# Substitutions in a minibinder against a mannose-6-phosphate isomerase domain protein

The target is a mannose-6-phosphate isomerase type II C-terminal domain-containing protein from Comamonadaceae: MRPTSIGLNPTHHAEVLVFSRHFYRIQHSSSKMTPQSTTQQRTETVERIMRPWGWYETVSEVTGNKIKRIQVAPGQQLSLQKHSQRAEHWIVTKGTARITLGDKEFDLTPGQHCDIAMGQVHRLANQSDETVEIVEVQFGSYLGEDDIVRLEDNYGRV

The starting design is a 70-residue minibinder: QYYLTEEQLDKLEEAIIKYIRARPSDYDSFSATVREYELGEGEYESYYKFRIKNKEDLKWFLKEIKKIKQ

Predicted complex (target, then binder):
């Protein structure tokens, strides 16, 4: 019996806080006072789920659609899978993604995209030495994580 | 509580993924709540609250952070 399901109690988990500050461009006049608008930017949280192939985040979920970011580590891949109650659209945002879609395989680069029909077999893979990232949009009447049939999996989840 | 550079955080995430890969029957042990907010002028801060379900994984995690920071 899993203790977390009995207690519904998060004290069975250890929590570790990690902070990081990031820069991508510094203005010459940045010595001025911080603008007021910066205090309004901490309103969103996401849950990042770590997997043996990388991670995913659910960015938004409302009735009828769910949006995820999915990152795949070099040489890794998701399971070959299908869904019975949803369709998906994948947009590549980083790296070169190897797509399996039905009986076809092809690569997509940033800005390129594909549609995955309900029931269609698909897989996202990274055969490169760099990170791959996509944005996935799910559409359907049921978007639960249990709507999945895994056909092949490198990590023992079949 | 830890402060990591961007490079150190990337290394930590890579390490977690590799660690989970070596133990596929137990890969639901790690998750994180991630929050980012902009500080303006091309600067932002990220906040990760890692949740770790068992003591062995926690011991490994804390050791890995110390190693990355050195």
């Amino acid at each position: 019996m899993r203790p977390t399901s009995i207690g519904l109690n998060p004290t069975h988990h250890a929590e570790v806080l990690v902070f990081s500050r990031h820069f991508y461009r510094i203005q010459h006049s940045s010595s001025k006072m911080t603008p007021q608008s910066t205090t309004q930017q901490r309103t969103e949280t996401v849950e990042r789920i770590m997997r043996p192939w990388g991670w995913y985040e659910t960015v938004s979920e409302v009735t009828g659609n769910k949006i995820k970011r999915i990152q795949v580590a070099p040489g890794q891949q998701l399971s070959l899978q299908k869904h019975s109650q949803r369709a998906e659209h994948w947009i590549v945002t980083k790296g070169t993604a190897r797509i399996t879609l039905g009986d076809k395989e092809f690569d997509l680069t940033p800005g390129q995209h594909c549609d995955i029909a309900m029931g269609q077999v698909h897989r996202l893979a990274n055969q490169s030495d760099e990170t791959v990232e996509i944005v996935e949009v799910q559409f359907g009447s049921y978007l639960g994580e249990d709507d999945i049939v895994r056909l092949e999996d490198n990590y023992g989840r079949v | 509580q830890y402060y990591l550079t961007e490079e150190q955080l990337d290394k930590l995430e890579e390490a977690i993924i590799k660690y989970i890969r070596a133990r596929p029957s137990d890969y639901d042990s790690f998750s994180a709540t991630v929050r980012e907010y902009e500080l303006g002028e091309g600067e932002y801060e990220s906040y990760y609250k890692f949740r770790i379900k068992n003591k062995e994984d926690l011991k490994w995690f804390l050791k890995e952070i110390k190693k990355i920071k050195q």

Nothing here is measured; all structures and outcomes are computed predictions.

The site centers on two stretches of target strand. Binder strands 1 and 3 form backbone hydrogen bonds along target A14 to Y24, a segment with a hydrophobic run from V16 to F19. Binder strand 2 pairs with target V46 and R48, while binder helix 1 covers target M50 and the loop at P52. Each design is built on the best one so far, called the baseline.

## I17L/R35Y

Binder I17, in helix 1, rests against target M50, P52 and G54. Binder R35, in strand 2, grazes target R42, E44 and T45. The binder with I17L/R35Y is expected to bind less avidly than the baseline.

No reliable bound structure emerges, so contacts cannot explain the loss. The starting design remains the baseline.

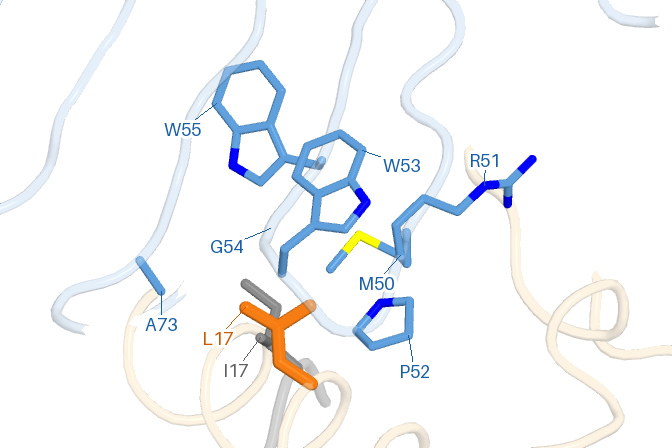
I17L near target M50, P52 and G54, with the old side chain gray, the new one orange and target residues blue. Dashes in these pictures mark polar contacts in a single prediction; the text counts only contacts that most of the models share.

## G40Q/F50L

Binder G40 lies at the fringe of the interface, by target T38. Binder F50, in strand 3, pairs with the backbone of target V16 and contacts V18. Versus the baseline, G40Q/F50L is predicted to bind worse.

Its placement on the target is uncertain. Leucine may fill the hydrophobic space less fully, or glutamine may disfavor a backbone shape that glycine allows.

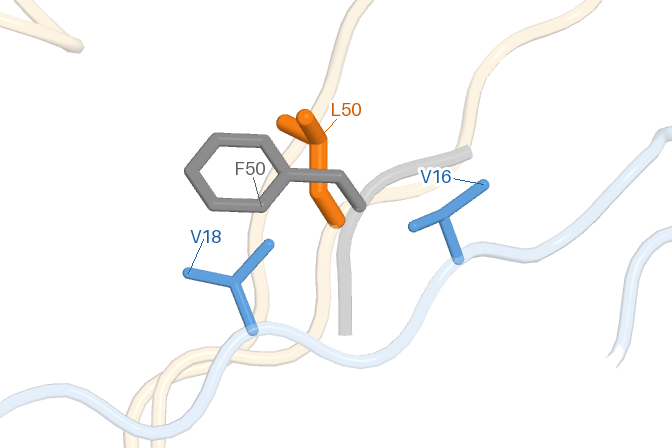
F50L beside target V16 and V18.

## R35H/F50W

Histidine replaces the lightly engaged binder R35, and tryptophan replaces F50 next to target V16 and V18. In the prediction, R35H/F50W makes the design bind worse.

W50 keeps the old contacts and H35 meets target T45, but the binder shifts. Despite gains elsewhere, binder L4 and E6 lose hydrogen bonds to target S20, and binder I16 leaves target M50. The larger ring may force this rearrangement.

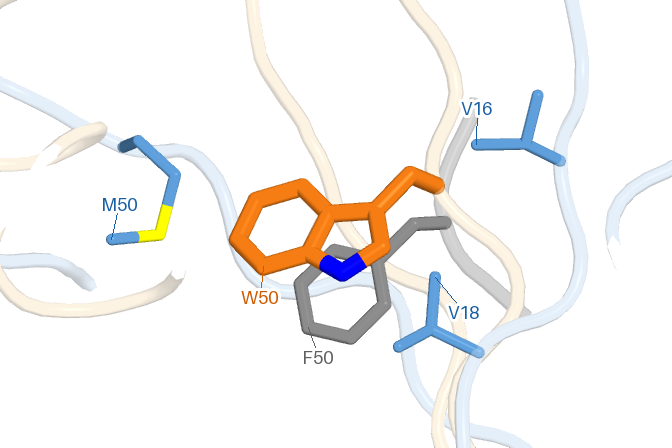
F50W with target V16, V18 and M50.

## Y47G/I52Q

In strand 3, binder Y47 lies across target L17 and F19, and binder I52 pairs with the backbone of target A14. With Y47G/I52Q introduced, predicted affinity falls sharply.

The complex cannot be modelled with confidence. Glycine removes the ring and tends to destabilize strands, while glutamine makes a hydrophobic position polar; either could be responsible.

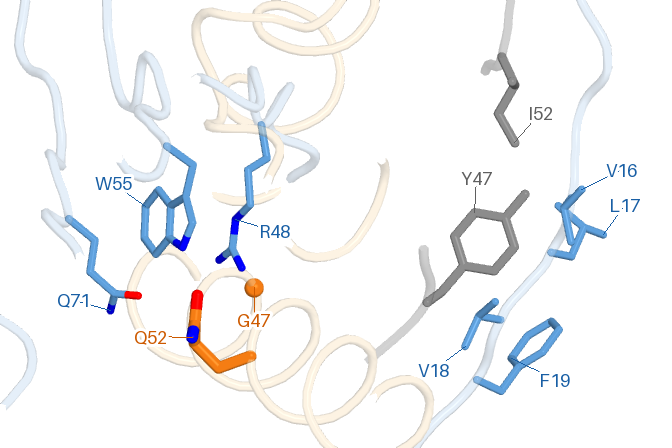
Y47G/I52Q laid onto the baseline pose, near target V16, L17 and F19.

## L4Y/I17L

Binder L4, in strand 1, contacts target V18 and hydrogen-bonds through its backbone to target F19 and S20. Binder I17 covers target M50, P52 and G54. Judged against the baseline, the L4Y/I17L variant's predicted hold is looser.

No dependable pose results. Both designs containing I17L lose ground, suggesting that isoleucine's shape suits this patch, although neither tests it alone.

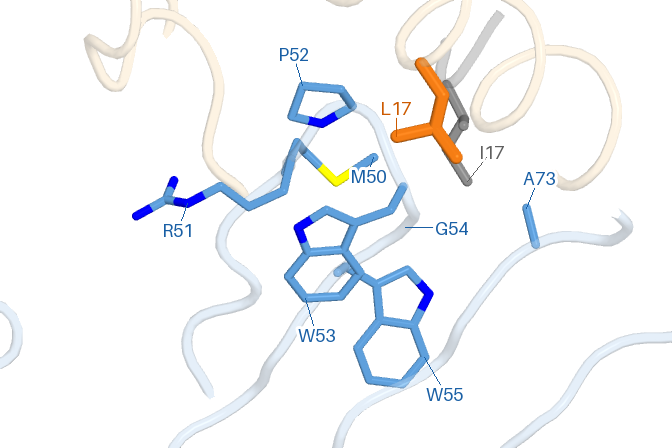
I17L facing the target segment from M50 to W55.

## S31Q/Y47F

Binder S31, in strand 2, skims target E47, R48 and I49, while binder Y47 covers target L17 and F19. Under S31Q/Y47F, computed affinity hardly moves.

F47 keeps both contacts, so the tyrosine hydroxyl appears dispensable. Q31 reaches target I49 without evident net benefit, and neither substitution is kept.

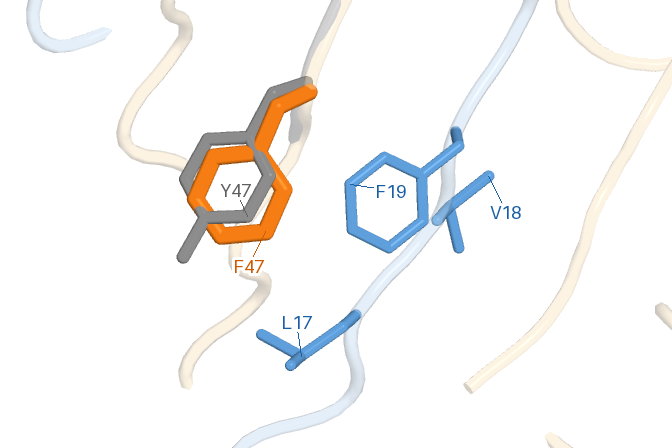
Y47F beside target L17, V18 and F19.

## I20L/E38P

Binder I20, in helix 1, contacts target M50 and P52. Binder E38, in strand 2, only brushes target T38. The binder with I20L/E38P is expected to bind more avidly than the baseline.

L20 adds target R51 to its contacts, and binder F30 gains a backbone hydrogen bond with target M50. P38 stays peripheral, near target Q41 and T43. Leucine may seat the helix better, or proline may restrain the backbone usefully. Both enter the new baseline.

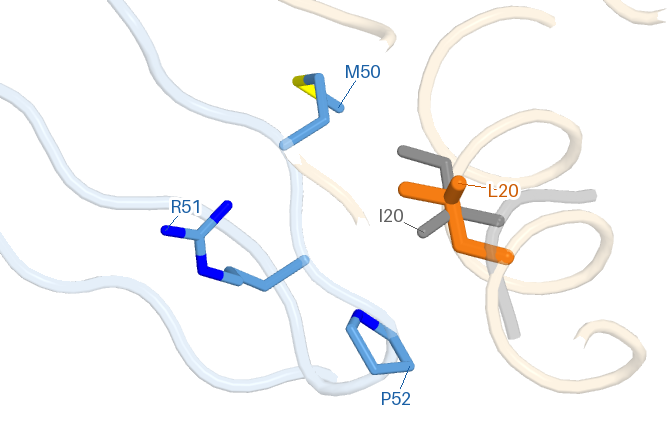
I20L with target M50, R51 and P52.

## L20E/Y48E

Binder L20 sits on target M50, R51 and P52. Binder Y48, in strand 3, pairs with target V18 and hydrogen-bonds to target R48. Versus the baseline, L20E/Y48E is predicted to bind far worse.

There is no trustworthy pose to inspect. Burying carboxylates in place of leucine and an aromatic ring probably costs more than nearby target arginines can repay.

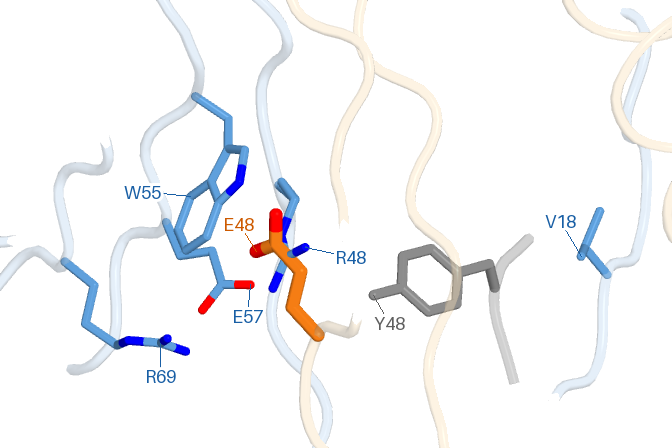
Y48E laid onto the baseline pose, among target V18, R48, W55, E57 and R69.

## T33N/Y47W

Binder T33, in strand 2, touches target T45, and binder Y47 spans target L17 and F19. As modelled, T33N/Y47W makes little difference to binding.

N33 still meets target T45. W47 retains target F19 but not L17, and binder S31 loses a hydrogen bond to target E47. Position 47 seems to accept different aromatic rings, perhaps because each covers target F19. The baseline is unchanged.

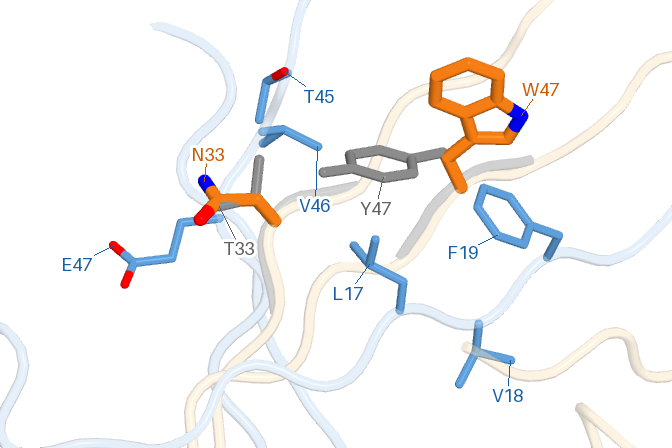
Y47W and T33N with target L17, F19, T45 and E47.

## Y44D/I52W

Binder Y44, in strand 3, pairs with target H22 and lies against both H22 and Y24. Binder I52 pairs with target A14. With Y44D/I52W introduced, predicted affinity falls.

Both backbone pairings survive, but D44 loses the ring's packing, and binder T5, E6 and L9 lose contacts with target S20. The missing aromatic surface is a plausible cause, though the bulk of W52 may contribute.

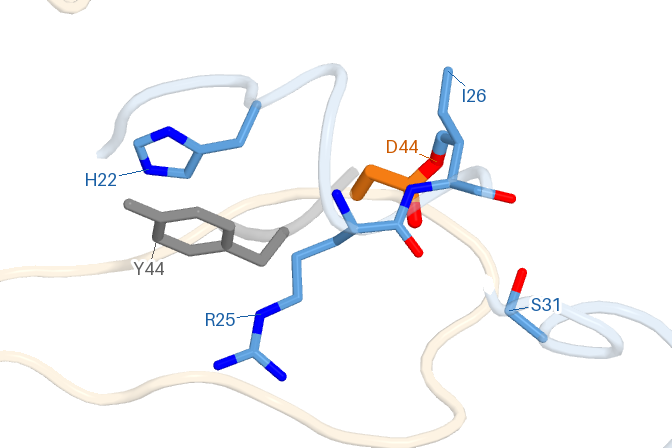
Y44D near target H22, R25 and I26, with the old binder laid onto the new pose.

## R35L/P38Y

In this baseline, binder R35 rests on target T43 and T45, and binder P38 grazes target Q41 and T43. Judged against it, the R35L/P38Y variant's modelled hold is looser.

Neither new side chain makes much contact. Binder Y37 gains target Q41, but binder T5, T33 and Y47 lose contacts with target S20, T45 and L17, respectively. Large hydrophobic groups at these two positions may match the polar surface poorly.

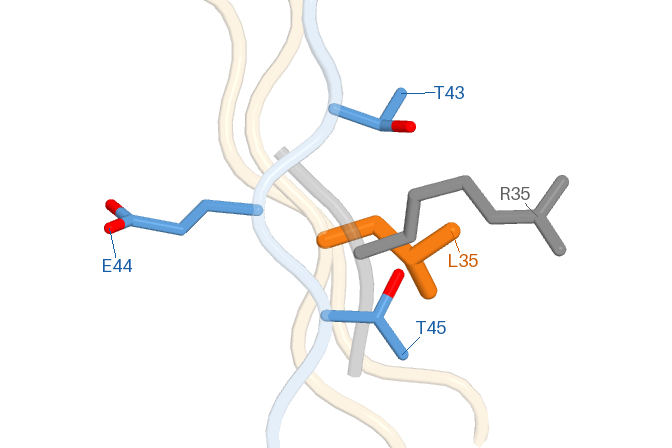
R35L opposite target T43, E44 and T45.

## L9A/R35Y

Binder L9, in helix 1, contacts target S20, while binder R35 contacts target T43 and T45. Under L9A/R35Y, predicted affinity moves steeply downward.

A9 scarcely reaches target S20, and Y35 keeps only target T45. Binder I17, Y47 and Y48 also lose contacts with target P52, L17 and R48, respectively. Such scattered losses suggest that L9 helps position the helix, but its effect is not isolated.

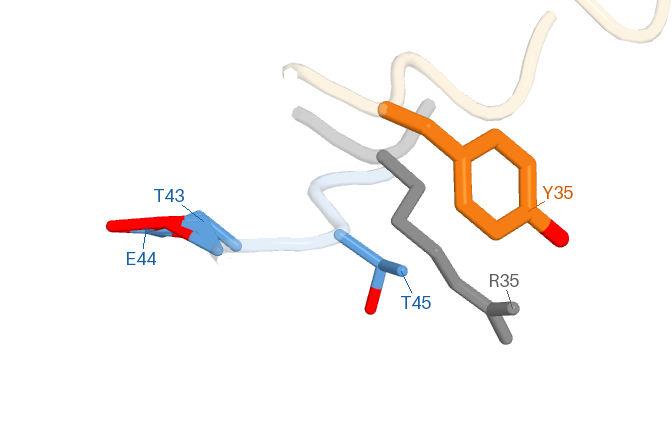
R35Y beside target T43, E44 and T45.

## Q1M/Y37M

Binder Q1, at the N-terminus, touches target F19. Binder Y37, in strand 2, has no consistent target partner. In the prediction, Q1M/Y37M makes the design bind better.

M1 covers both target L17 and F19, while M37 merely brushes target R42. Binder R21 loses target Y155, and binder S31 loses its bond to target E47. Better nonpolar coverage by M1 may outweigh these losses, though M37 could also matter. Both substitutions are carried forward.

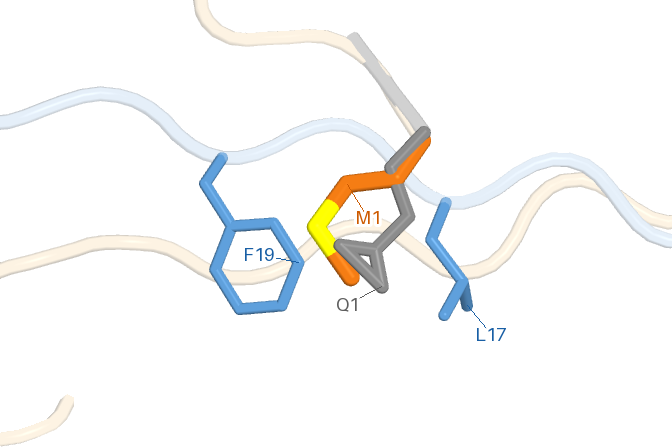
Q1M with target L17 and F19.

## Y3E/S46A

Binder Y3, in strand 1, lies against target F19. Binder S46, in strand 3, pairs with target S20 and makes further hydrogen bonds to that residue's backbone and to target H22. The binder with Y3E/S46A is expected to bind far less avidly than the baseline.

E3 keeps target F19 and gains a salt bridge to target R21. A46 keeps its pairing and touches target F23, but loses both side-chain hydrogen bonds, and surrounding contacts rearrange. The salt bridge apparently cannot offset losing the ring, the hydroxyl or both.

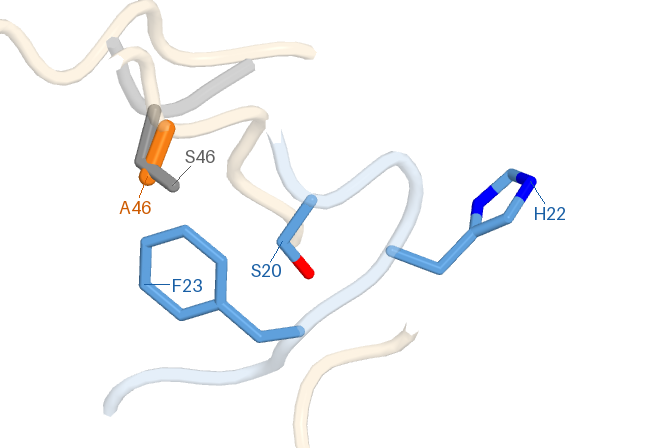
S46A among target S20, H22 and F23.

## R35T/E36R

Binder R35 now contacts target T45, and its neighbor E36 skims target R42 and T43. Versus the baseline, R35T/E36R is predicted to bind about equally well.

T35 hydrogen-bonds to target T45, and R36 pairs with the backbone of target E44. However, R36 brings positive charge near target R48 and R69, and binder E43 loses its salt bridge to target R21. Gains and penalties may cancel. The pair is not retained.

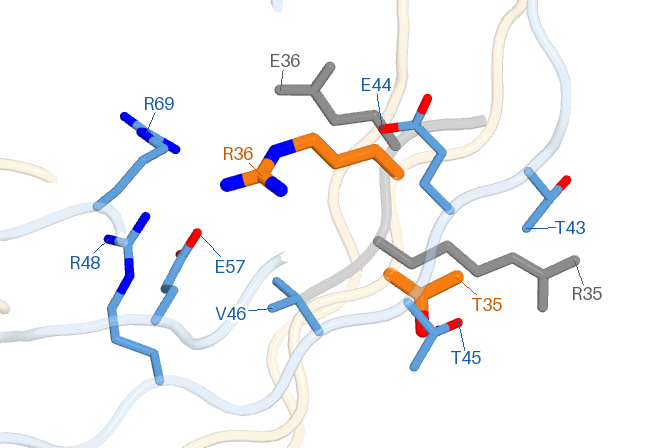
E36R and R35T with target E44, T45, R48 and R69.

## I17S/Y44N

Binder I17 covers target M50, P52 and G54, while binder Y44 lies against target H22 and Y24. As modelled, I17S/Y44N makes the design bind much worse.

The bound arrangement is unresolved. Small polar side chains probably give up packing at two separate parts of the site.

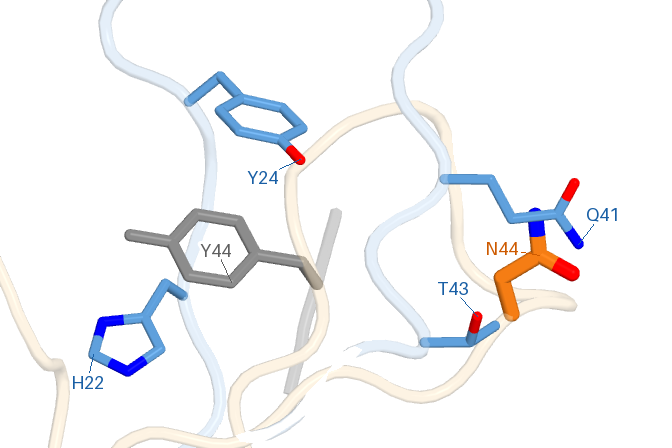
Y44N laid onto the baseline pose, near target H22 and Y24.

## Y3E/Y44E

Binder Y3 contacts the ring of target F19, and binder Y44 contacts target H22 and Y24. With Y3E/Y44E introduced, computed affinity drops sharply.

No reliable complex is obtained. Every design replacing either tyrosine fares worse, consistent with a preference for aromatic packing, although each carries a second substitution.

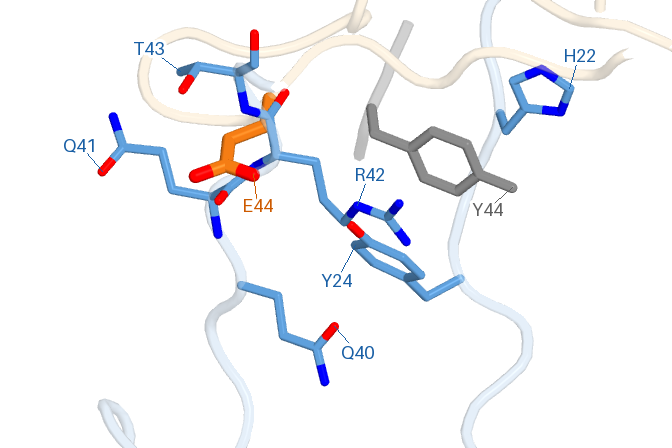
Y44E laid onto the baseline pose, with target H22, Y24, Q41 and T43.

## V34I/R35T

In strand 2, binder V34 pairs with the backbone of target V46, and binder R35 touches target T45. Judged against the baseline, the V34I/R35T variant's predicted hold is firmer.

I34 keeps its pairing and reaches target R48. T35 contacts target T43 and hydrogen-bonds to T45, while binder E36 gains backbone pairing with target E44. Target R21 loses its salt bridge with binder E43 but gains packing from binder E45. Both new residues are β-branched and may favor a longer paired strand. R35T gives no net gain alongside E36R, so it cannot take sole credit. Both substitutions are kept.

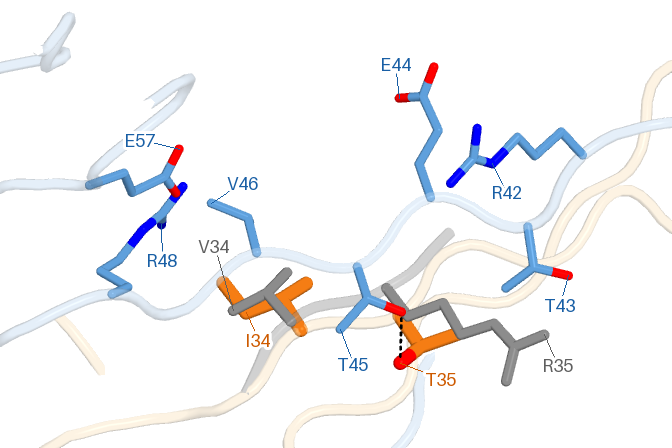
V34I/R35T with target T43, T45, V46 and R48.

## Q1M/I20L/V34I/R35T/Y37M/E38P

The best design overall combines these six substitutions: MYYLTEEQLDKLEEAIIKYLRARPSDYDSFSATITEMPLGEGEYESYYKFRIKNKEDLKWFLKEIKKIKQ

It is predicted to bind far better than the starting design, and its interface is modelled with confidence.

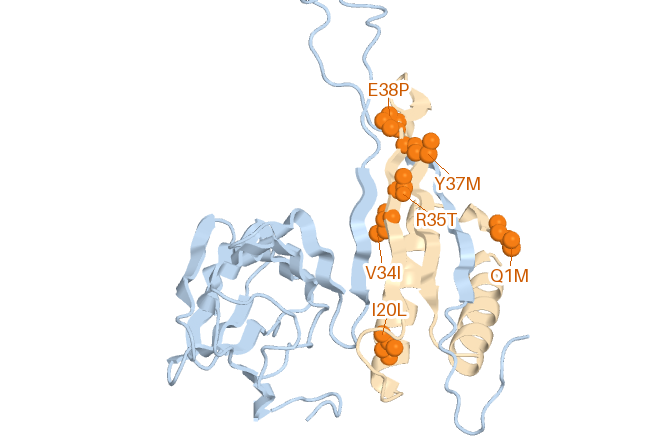
The whole final complex, with the target pale blue, the binder pale orange and side chains that differ from the start as orange spheres.

## What the target wants from a binder

The predictions favor backbone pairing along target A14 to Y24 and E44 to M50, supported by well-fitted side chains. Because substitutions come in pairs, preferences at single positions remain inferences.

Along the first stretch, they favor nonpolar cover for target V16 to F19 from binder M1, Y3, L4, F50 and an aromatic residue at 47, where tyrosine, phenylalanine and tryptophan all serve. Near target H22, they favor the ring of binder Y44 and the hydroxyl of S46, with binder L9 beside target S20.

Along the second, they favor binder I17 and L20 over target M50 and P52, and β-branched I34 and T35 in strand 2, with the threonine hydrogen-bonding to target T45.

The predictions disfavor designs with charged or small polar residues at binder positions 3, 17, 20, 44 or 48, truncation at 9 or 47, a resized F50, or tyrosine, histidine or leucine at 35. An added salt bridge or contact is no assurance of improvement when existing packing or hydrogen bonds are lost.